# A nanobody against a Streptomyces Asp23/Gls24 protein

The surface covered by the binder consisted mainly of two helical stretches and a loop, with hydrophobic side chains set among charged ones. It belonged to an Asp23/Gls24 family envelope stress response protein from Streptomyces, possibly a single domain of it, and the binder was a 115-residue nanobody. All structures and binding effects described here were predicted by computation, not measured in a laboratory.

Target sequence: MSTDVTERPPVRERGATTVADRVVAKISAQAAKEALGGVPEGGHRPHASVVVHRDAARISVSLELDYPTDVGRRCGAVRARVRGRVEELVGMEVHEVAVHVERLHSPRTAPAARKGRLA

Starting nanobody: QVQLQESGGGLVQAGGSLRLSCAVSGITFSIYNMYWYRQAPGKQRELVAIITDDGDPIYADSAKGRFTISRDNTKNTVYLQMDNLKPEDTAVYYCNAKYRRLNYWGQGTQVTVSS

Predicted complex (target, then binder):
């Protein structure tokens, strides 16, 4: 029987850090907004949920887009920016970024600018 | 030759305020993302706040609404204003600077909040 465990500290602090999942989610949502260049008029800011397991993150981002637009390209830009900012800011490996487009905003859905015009 | 020096810690009663400063030398401060972490005895060092090189703050839930991170690029200094302090805020607070693969830490400043 080795007695090494009783002779050494059971856990060695070597500068280990922790970053809460909600912080990673906030970083992800901000990065998504940056990749989109803003928020659609009348829309909501992107939001994210994050699961961290064994120091790797799986990120789900929900967002809204103006239409018409190249949805595939914009979602690709969001995925790339989210991964990059999370890795840059917190040094955490990102296993997946799933992007969900919840709503498309058409110019024809804009509120009537003049109430006297009924179309 | 890179140096991060925290100051402003100390003993304060619950409900009180402190302002931490971290003076940075030996780097091009303006391109670094700046961080405050804290470590209570027996716990892991946890993130409190980030301020990006563009000046955008990000807060952990424990800090939201009570702490304000800021930076002054002309003085190469990052600040943490801590208001409405609670005993659970007692920790050593560390300044951290990151740019790409470069990662620098300060020595820490003790904050003790008495009830």
């Amino acid at each position: 029987m080795s007695t090494d465990v009783t002779e050494r500290p059971p856990v060695r602090e070597r500068g280990a850090t922790t970053v809460a999942d909600r912080v990673v989610a906030k970083i992800s949502a901000q990065a998504a907004k940056e990749a989109l260049g803003g928020v659609p008029e009348g829309g909501h800011r992107p939001h994210a949920s994050v699961v961290v397991h064994r120091d790797a993150a799986r990120i789900s981002v929900s967002l809204e887009l103006d239409y018409p637009t190249d949805v595939g390209r914009r979602c690709g830009a969001v995925r790339a920016r989210v991964r990059g900012r999370v890795e840059e800011l917190v040094g955490m490996e990102v296993h997946e970024v799933a992007v969900h487009v919840e709503r498309l905003h058409s110019p024809r859905t804009a509120p009537a600018a003049r109430k006297g015009r009924l179309a | 030759q890179v140096q991060l020096q925290e100051s402003g810690g100390g003993l304060v009663q619950a409900g009180g305020s402190l302002r931490l400063s971290c003076a940075v030398s030996g780097i091009t401060f303006s391109i670094y993302n700046m961080y405050w972490y804290r470590q209570a005895p027996g716990k892991q060092r946890e993130l409190v706040a980030i301020i990006t090189d563009d000046g955008d703050p990000i807060y952990a839930d424990s800090a939201k609404g009570r702490f304000t991170i800021s930076r002054d690029n002309t003085k190469n200094t990052v600040y943490l204003q801590m208001d409405n302090l609670k005993p659970e805020d007692t920790a050593v607070y560390y300044c951290n600077a990151k740019y790409r693969r470069l990662n620098y830490w300060g020595q820490g400043t003790q904050v003790t909040v008495s009830s």

Residues are numbered sequentially along each chain, not by an antibody scheme. At the start, the nanobody's framework lay along the target's loop, with binder R45 and L47 making backbone hydrogen bonds to target T18. On one helix, binder D61 formed salt bridges with target R22 and K26, and binder I58 rested on target I27. On the other, the binder's CDR1 met target E88 and L89.

Each candidate was made from the best design so far, called the template, and compared with it. All mutations were in the binder.

## CDR1 and CDR3 at target R85, E88 and L89

On a quick pass, Y35L seemed to help predicted binding. The CDR1 tyrosine had packed against target L89 and hydrogen-bonded to its backbone, whereas leucine only grazed it. Nearby, binder I50 gained packing on target I27 and L89, and binder T52 moved from target L89 to R85. Removing the ring may have let CDR2 settle more closely, outweighing the lost hydrogen bond. This candidate became the template.

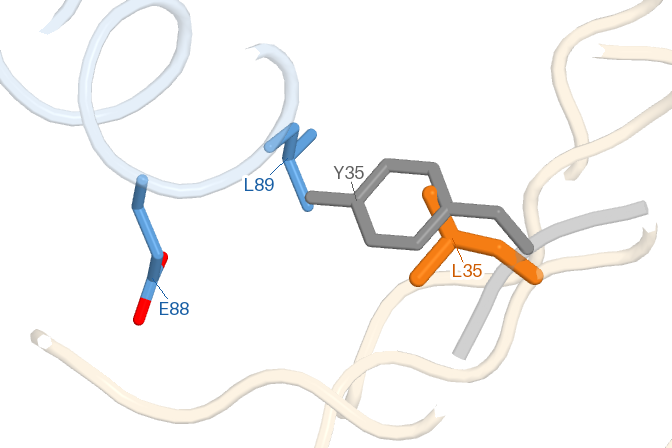
Y35L beside target E88 and L89, with the old side chain in gray, the new one in orange and target residues in blue. Each close-up shows one of several predicted models, with close polar atoms joined by dashes; the text counts only contacts that most of the models share.

Adding Y99G was expected to make binding weaker. Both tyrosine and glycine made only marginal contact with target E88 from this CDR3 position, but the pose shifted. Binder R100 lost its backbone hydrogen bond to target E88, and binder W105 came off target T17. Glycine allows a backbone much more freedom, so it may have loosened the loop that positioned those residues. The template kept its tyrosine.

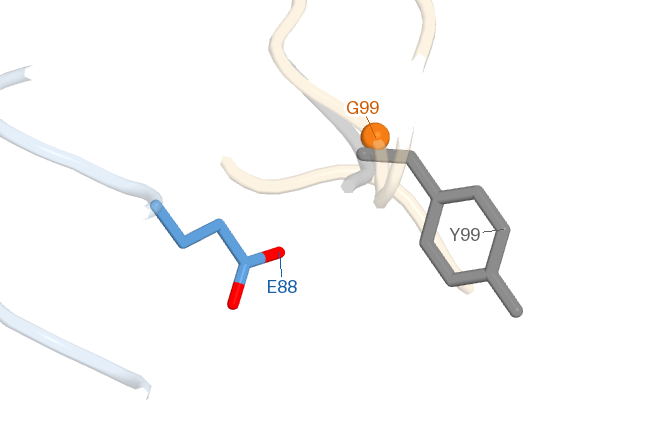
Y99G and target E88, with the earlier binder laid onto the new pose.

Y99R improved binding in the model. Arginine hardly touched target E88 either, and a backbone hydrogen bond between binder R45 and target A16 disappeared, so the contacts did not explain the gain. A positive charge near the glutamate might have offered some attraction, though no salt bridge appeared. Y99R joined Y35L in the template.

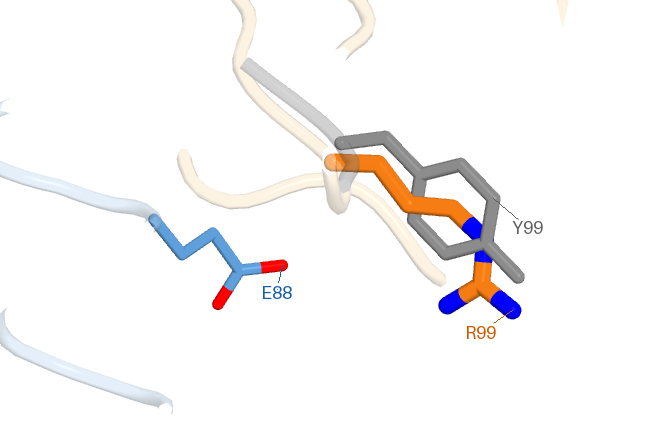
Y99R near target E88.

Given N33Y, the candidate was expected to fall far short of the template in binding the target. In CDR1, asparagine had hydrogen-bonded to target R85 and E88 while resting on L89. Tyrosine kept the bond to R85 and packed on R85 and L89, but lost the bond to E88. Binder D53 also lost its salt bridge with target R85, and binder I50 and T52 lost packing. The ring probably took up room that these neighbors needed, and it was not kept.

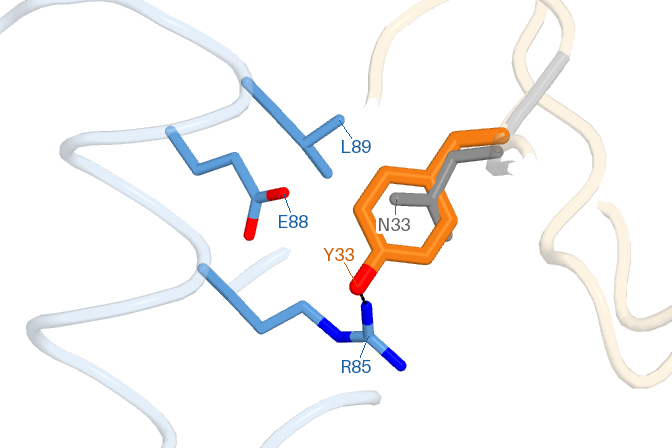
N33Y among target R85, E88 and L89.

L35F was predicted to be strongly unfavorable for binding. Phenylalanine packed on target L89 more fully than leucine had, but binder N33 lost its hydrogen bond to target R85, and binder D54 lost a salt bridge with target R81. As with the original tyrosine, a ring here seemed to buy local contact at its neighbors' expense. Leucine stayed.

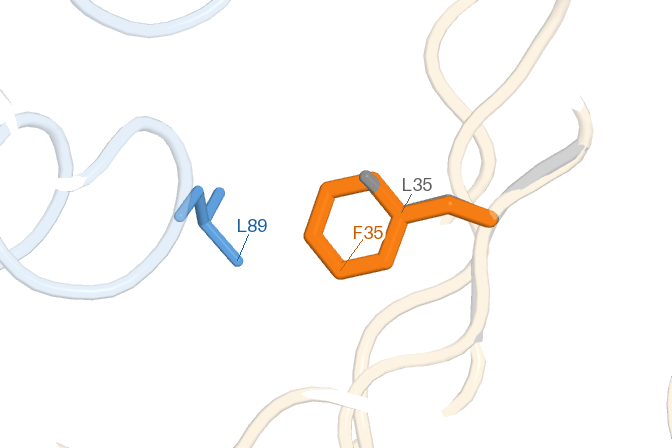
L35F against target L89, with the earlier binder laid onto the new pose.

## CDR2 at target Q30, and the residues around target L89

At first look, D56H/I58Y seemed neutral for predicted binding. In CDR2, histidine removed a negative charge that had sat close to target E34, but gave up the aspartate's hydrogen bond to target Q30 while still packing there. Tyrosine covered target K26, I27 and Q30, as isoleucine had. Elsewhere, binder N33 lost both hydrogen bonds and binder I50 left target I27, while binder T52 gained target L89 and binder R45 regained its bond to target A16. Gains and losses may have cancelled, and neither mutation was carried forward.

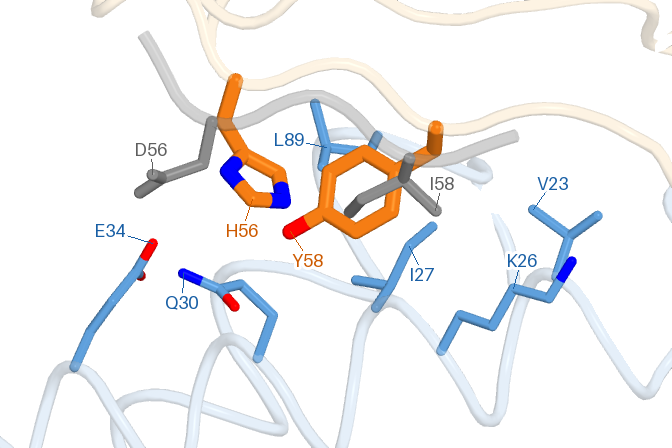
D56H/I58Y with target V23, K26, I27, Q30, E34 and L89.

Introducing N33S was expected to leave binding about the same. Serine only brushed target R85, E88 and L89, making neither of the asparagine's hydrogen bonds, while the backbone bond from binder R45 to target A16 returned. Set beside N33Y, this suggested that fitting the space mattered more at position 33 than making those particular bonds. The template retained asparagine.

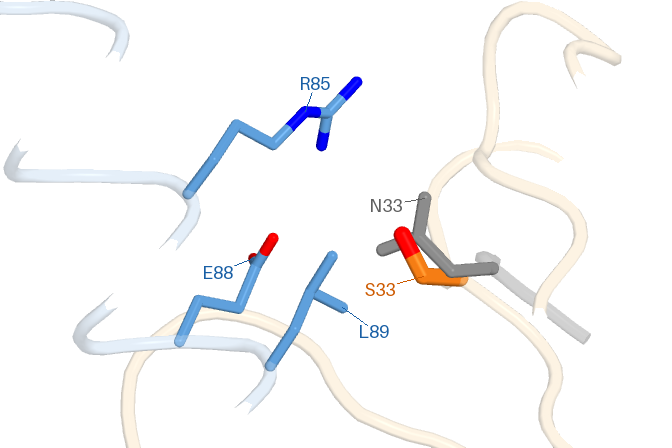
N33S near target R85, E88 and L89.

L35H sharply weakened modelled binding. Like leucine, histidine had little contact with target L89, but the pose moved. Binder N33 lost its bond to target R85, binder I50 came off target I27, and binder T52 came off target R85. Tyrosine, phenylalanine and histidine had now all fared worse than leucine, suggesting that a rigid, flat ring fitted poorly here whatever its polarity. L35H was dropped.

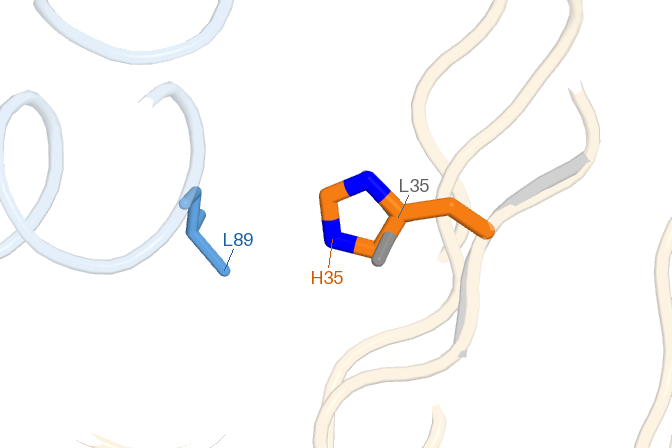
L35H beside target L89, with the earlier binder laid onto the new pose.

With N33L, the candidate was expected to bind far less well than the template. The model could not place the nanobody with confidence, so there were no reliable new contacts to compare with the asparagine's. Leucine is only a little larger, but its branched hydrocarbon end may have suited the charged target R85 and E88 poorly. So far, only small polar residues had been tolerated here, and asparagine remained.

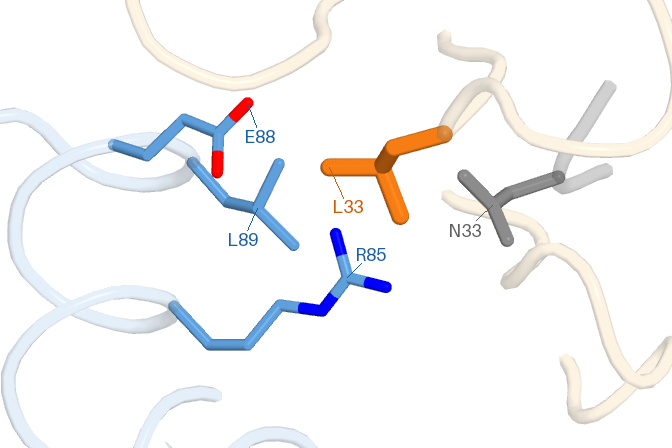
N33L with target R85, E88 and L89.

K98Q was computed to be highly unfavorable for binding. This CDR3 lysine had lain against target L89 and donated a hydrogen bond to its backbone; with glutamine, no dependable pose emerged. Exposed carbonyls at the C-terminal end of a helix attract positive groups, so the shorter, neutral glutamine plausibly lacked the reach or the charge for the job. Lysine was retained.

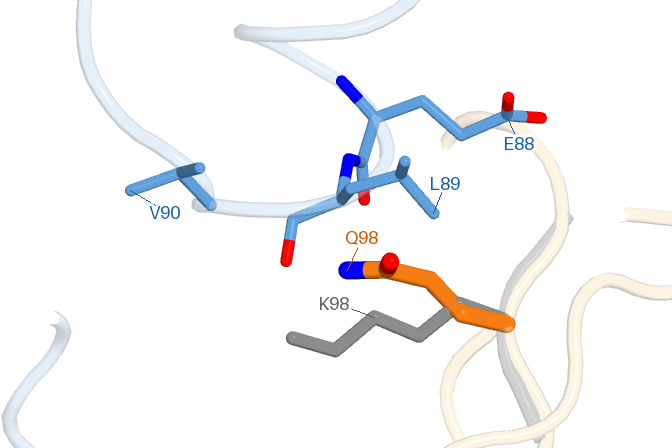
K98Q near target E88, L89 and V90, with the variant laid onto the earlier design's pose.

## CDR2 across the two helices, and the edge of CDR3

A quick assessment of I50L/D56Y suggested better predicted binding. In CDR2, leucine bridged target I27 and L89, as isoleucine had. Tyrosine preserved both the hydrogen bond and the packing with target Q30, without placing a negative charge near target E34. Binder D54 lost its salt bridge with target R81, and binder I58 lost contact with target Q30. Relief of charge repulsion or a better-shaped hydrophobic contact could have contributed, but neither mutation was tested alone. Both entered the template.

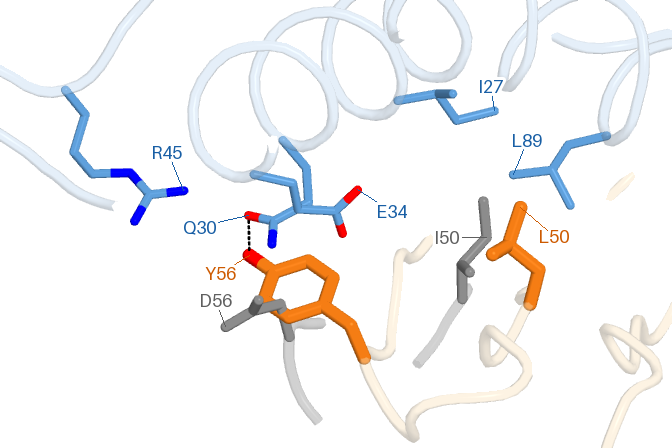
I50L/D56Y with target I27, Q30, E34, R45 and L89.

Adding R100G was expected to make no real difference to binding. This CDR3 residue hydrogen-bonded to target E88 through its backbone, and glycine made the same bond. The arginine side chain therefore appeared dispensable, even though glycine had been costly one position earlier. The template was unchanged.

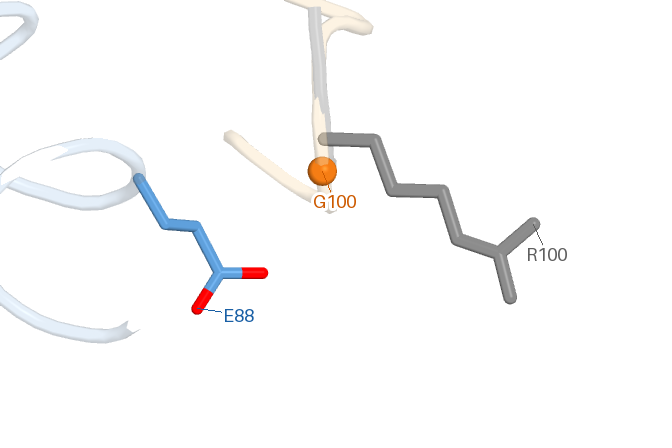
R100G beside target E88.

L50F/Y56H greatly weakened predicted binding. Phenylalanine still packed on target I27 and L89, and histidine still hydrogen-bonded to and packed on target Q30, yet the pose shifted. The contacts alone did not account for the loss. Crowding by the larger ring between the helices was one possibility, especially as histidine at 56 had been tolerated in a different pairing, but the two effects could not be separated. Both mutations were discarded.

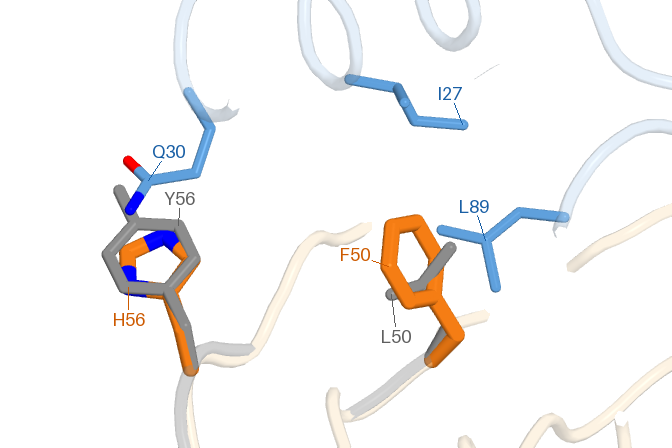
L50F/Y56H with target I27, Q30 and L89, the earlier binder laid onto the new pose.

Given N103I, the candidate was expected to roughly equal the template in binding. The CDR3 asparagine had no stable contact with the target, and isoleucine merely skimmed target E13. A hydrophobic side chain probably had little to gain at this charged fringe, and it was not adopted.

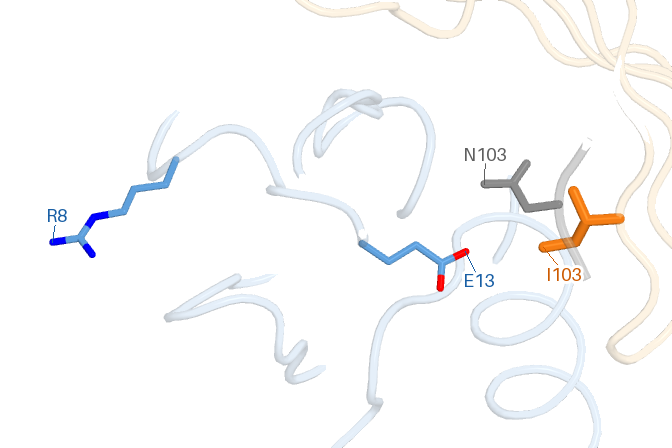
N103I near target R8 and E13.

## Around target R85 and the rim of the interface

N33Y/Y56I was predicted to be very unfavorable for binding. Tyrosine at 33 again packed on target R85 and L89 and kept the hydrogen bond to R85 but not to E88, and binder D53 again lost its salt bridge with R85. Isoleucine at 56 packed on target Q30 but could not hydrogen-bond to it, and the pose moved. N33Y alone had caused a large predicted loss in an earlier template, so it was the likelier cause, leaving the effect of Y56I uncertain. Neither was kept.

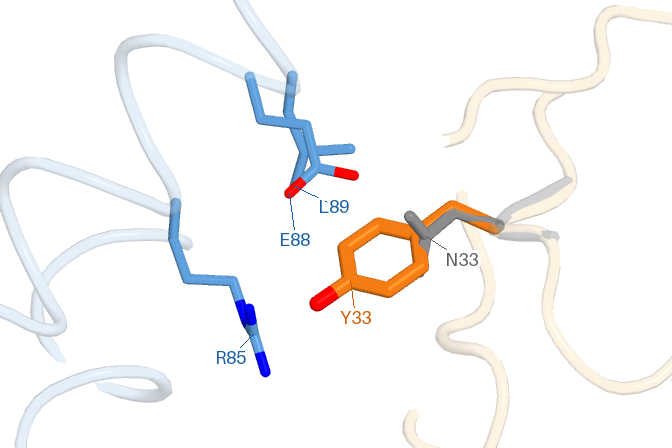
N33Y among target R85, E88 and L89.

On first inspection, D53E seemed neutral for modelled binding. Glutamate formed the same salt bridge from CDR2 to target R85 as aspartate had. The long, flexible arginine could presumably accommodate the extra methylene group. Aspartate stayed in the template.

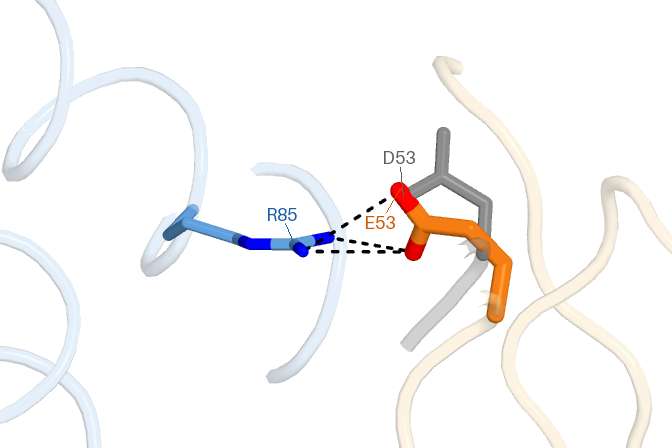
D53E with target R85.

Putting in L102Y was expected to leave binding essentially unchanged. Leucine at this CDR3 position had no lasting target contact, and tyrosine made only a glancing one with target E7. Although the pose shifted, the ring seemed to find no useful surface, and the mutation was left out.

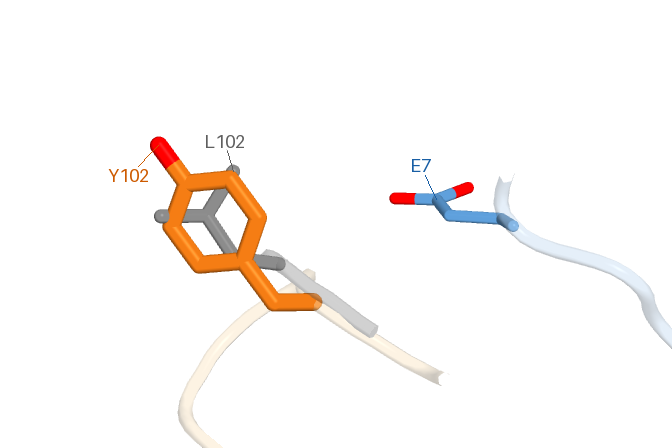
L102Y near target E7.

Y59F had no appreciable effect on predicted binding. This CDR2 residue hydrogen-bonded to target K26 through its backbone, which phenylalanine did equally well. The hydroxyl group apparently added little, and the template kept tyrosine.

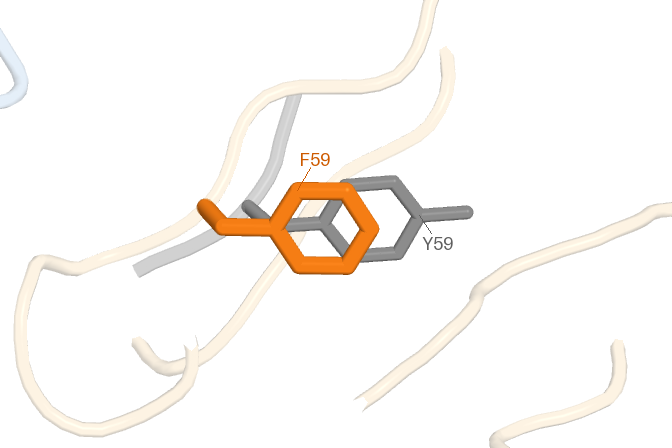
Y59F, with no target residue close enough to be drawn.

## The whole interface

The best design overall carried Y35L/I50L/D56Y/Y99R. It was predicted to bind far better than the starting nanobody, and its interface was modelled with confidence.

Final nanobody: QVQLQESGGGLVQAGGSLRLSCAVSGITFSIYNMLWYRQAPGKQRELVALITDDGYPIYADSAKGRFTISRDNTKNTVYLQMDNLKPEDTAVYYCNAKRRRLNYWGQGTQVTVSS

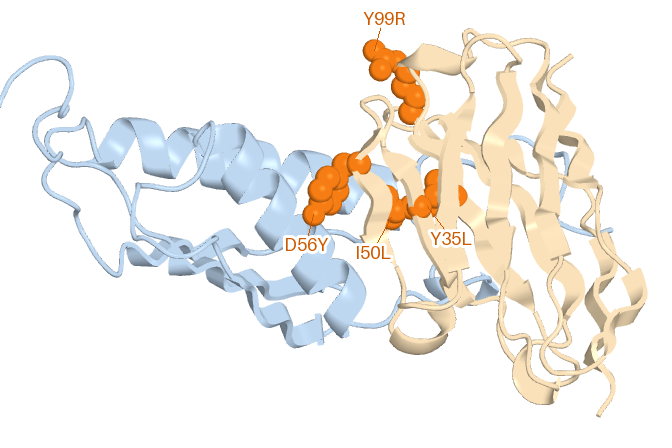
The final complex, with the target in pale blue, the binder in pale orange and the side chains that differ from the start as orange spheres.

The predictions favored a binder that fitted closely around target L89 without crowding it. That meant a small polar residue at binder position 33, leucine at 35, and lysine at 98 to reach the target's backbone. An acidic residue of either length at 53 paired with target R85, and arginine was preferred at 99, near target E88. Leucine at 50 bridged target I27 and L89, while tyrosine at 56 engaged target Q30; these two were favored as a pair.

The framework supplied the rest, through backbone bonds to target T18, packing on target T17 and V19, and the salt bridges from binder D61 to target R22 and K26, though none of these framework residues was varied. Binder positions 59 and 100 bonded through their backbones and tolerated the changes tried, as did the peripheral 102 and 103. The predictions argued against rings at 35, tyrosine or leucine at 33, glutamine at 98, glycine at 99, and phenylalanine at 50 combined with histidine at 56.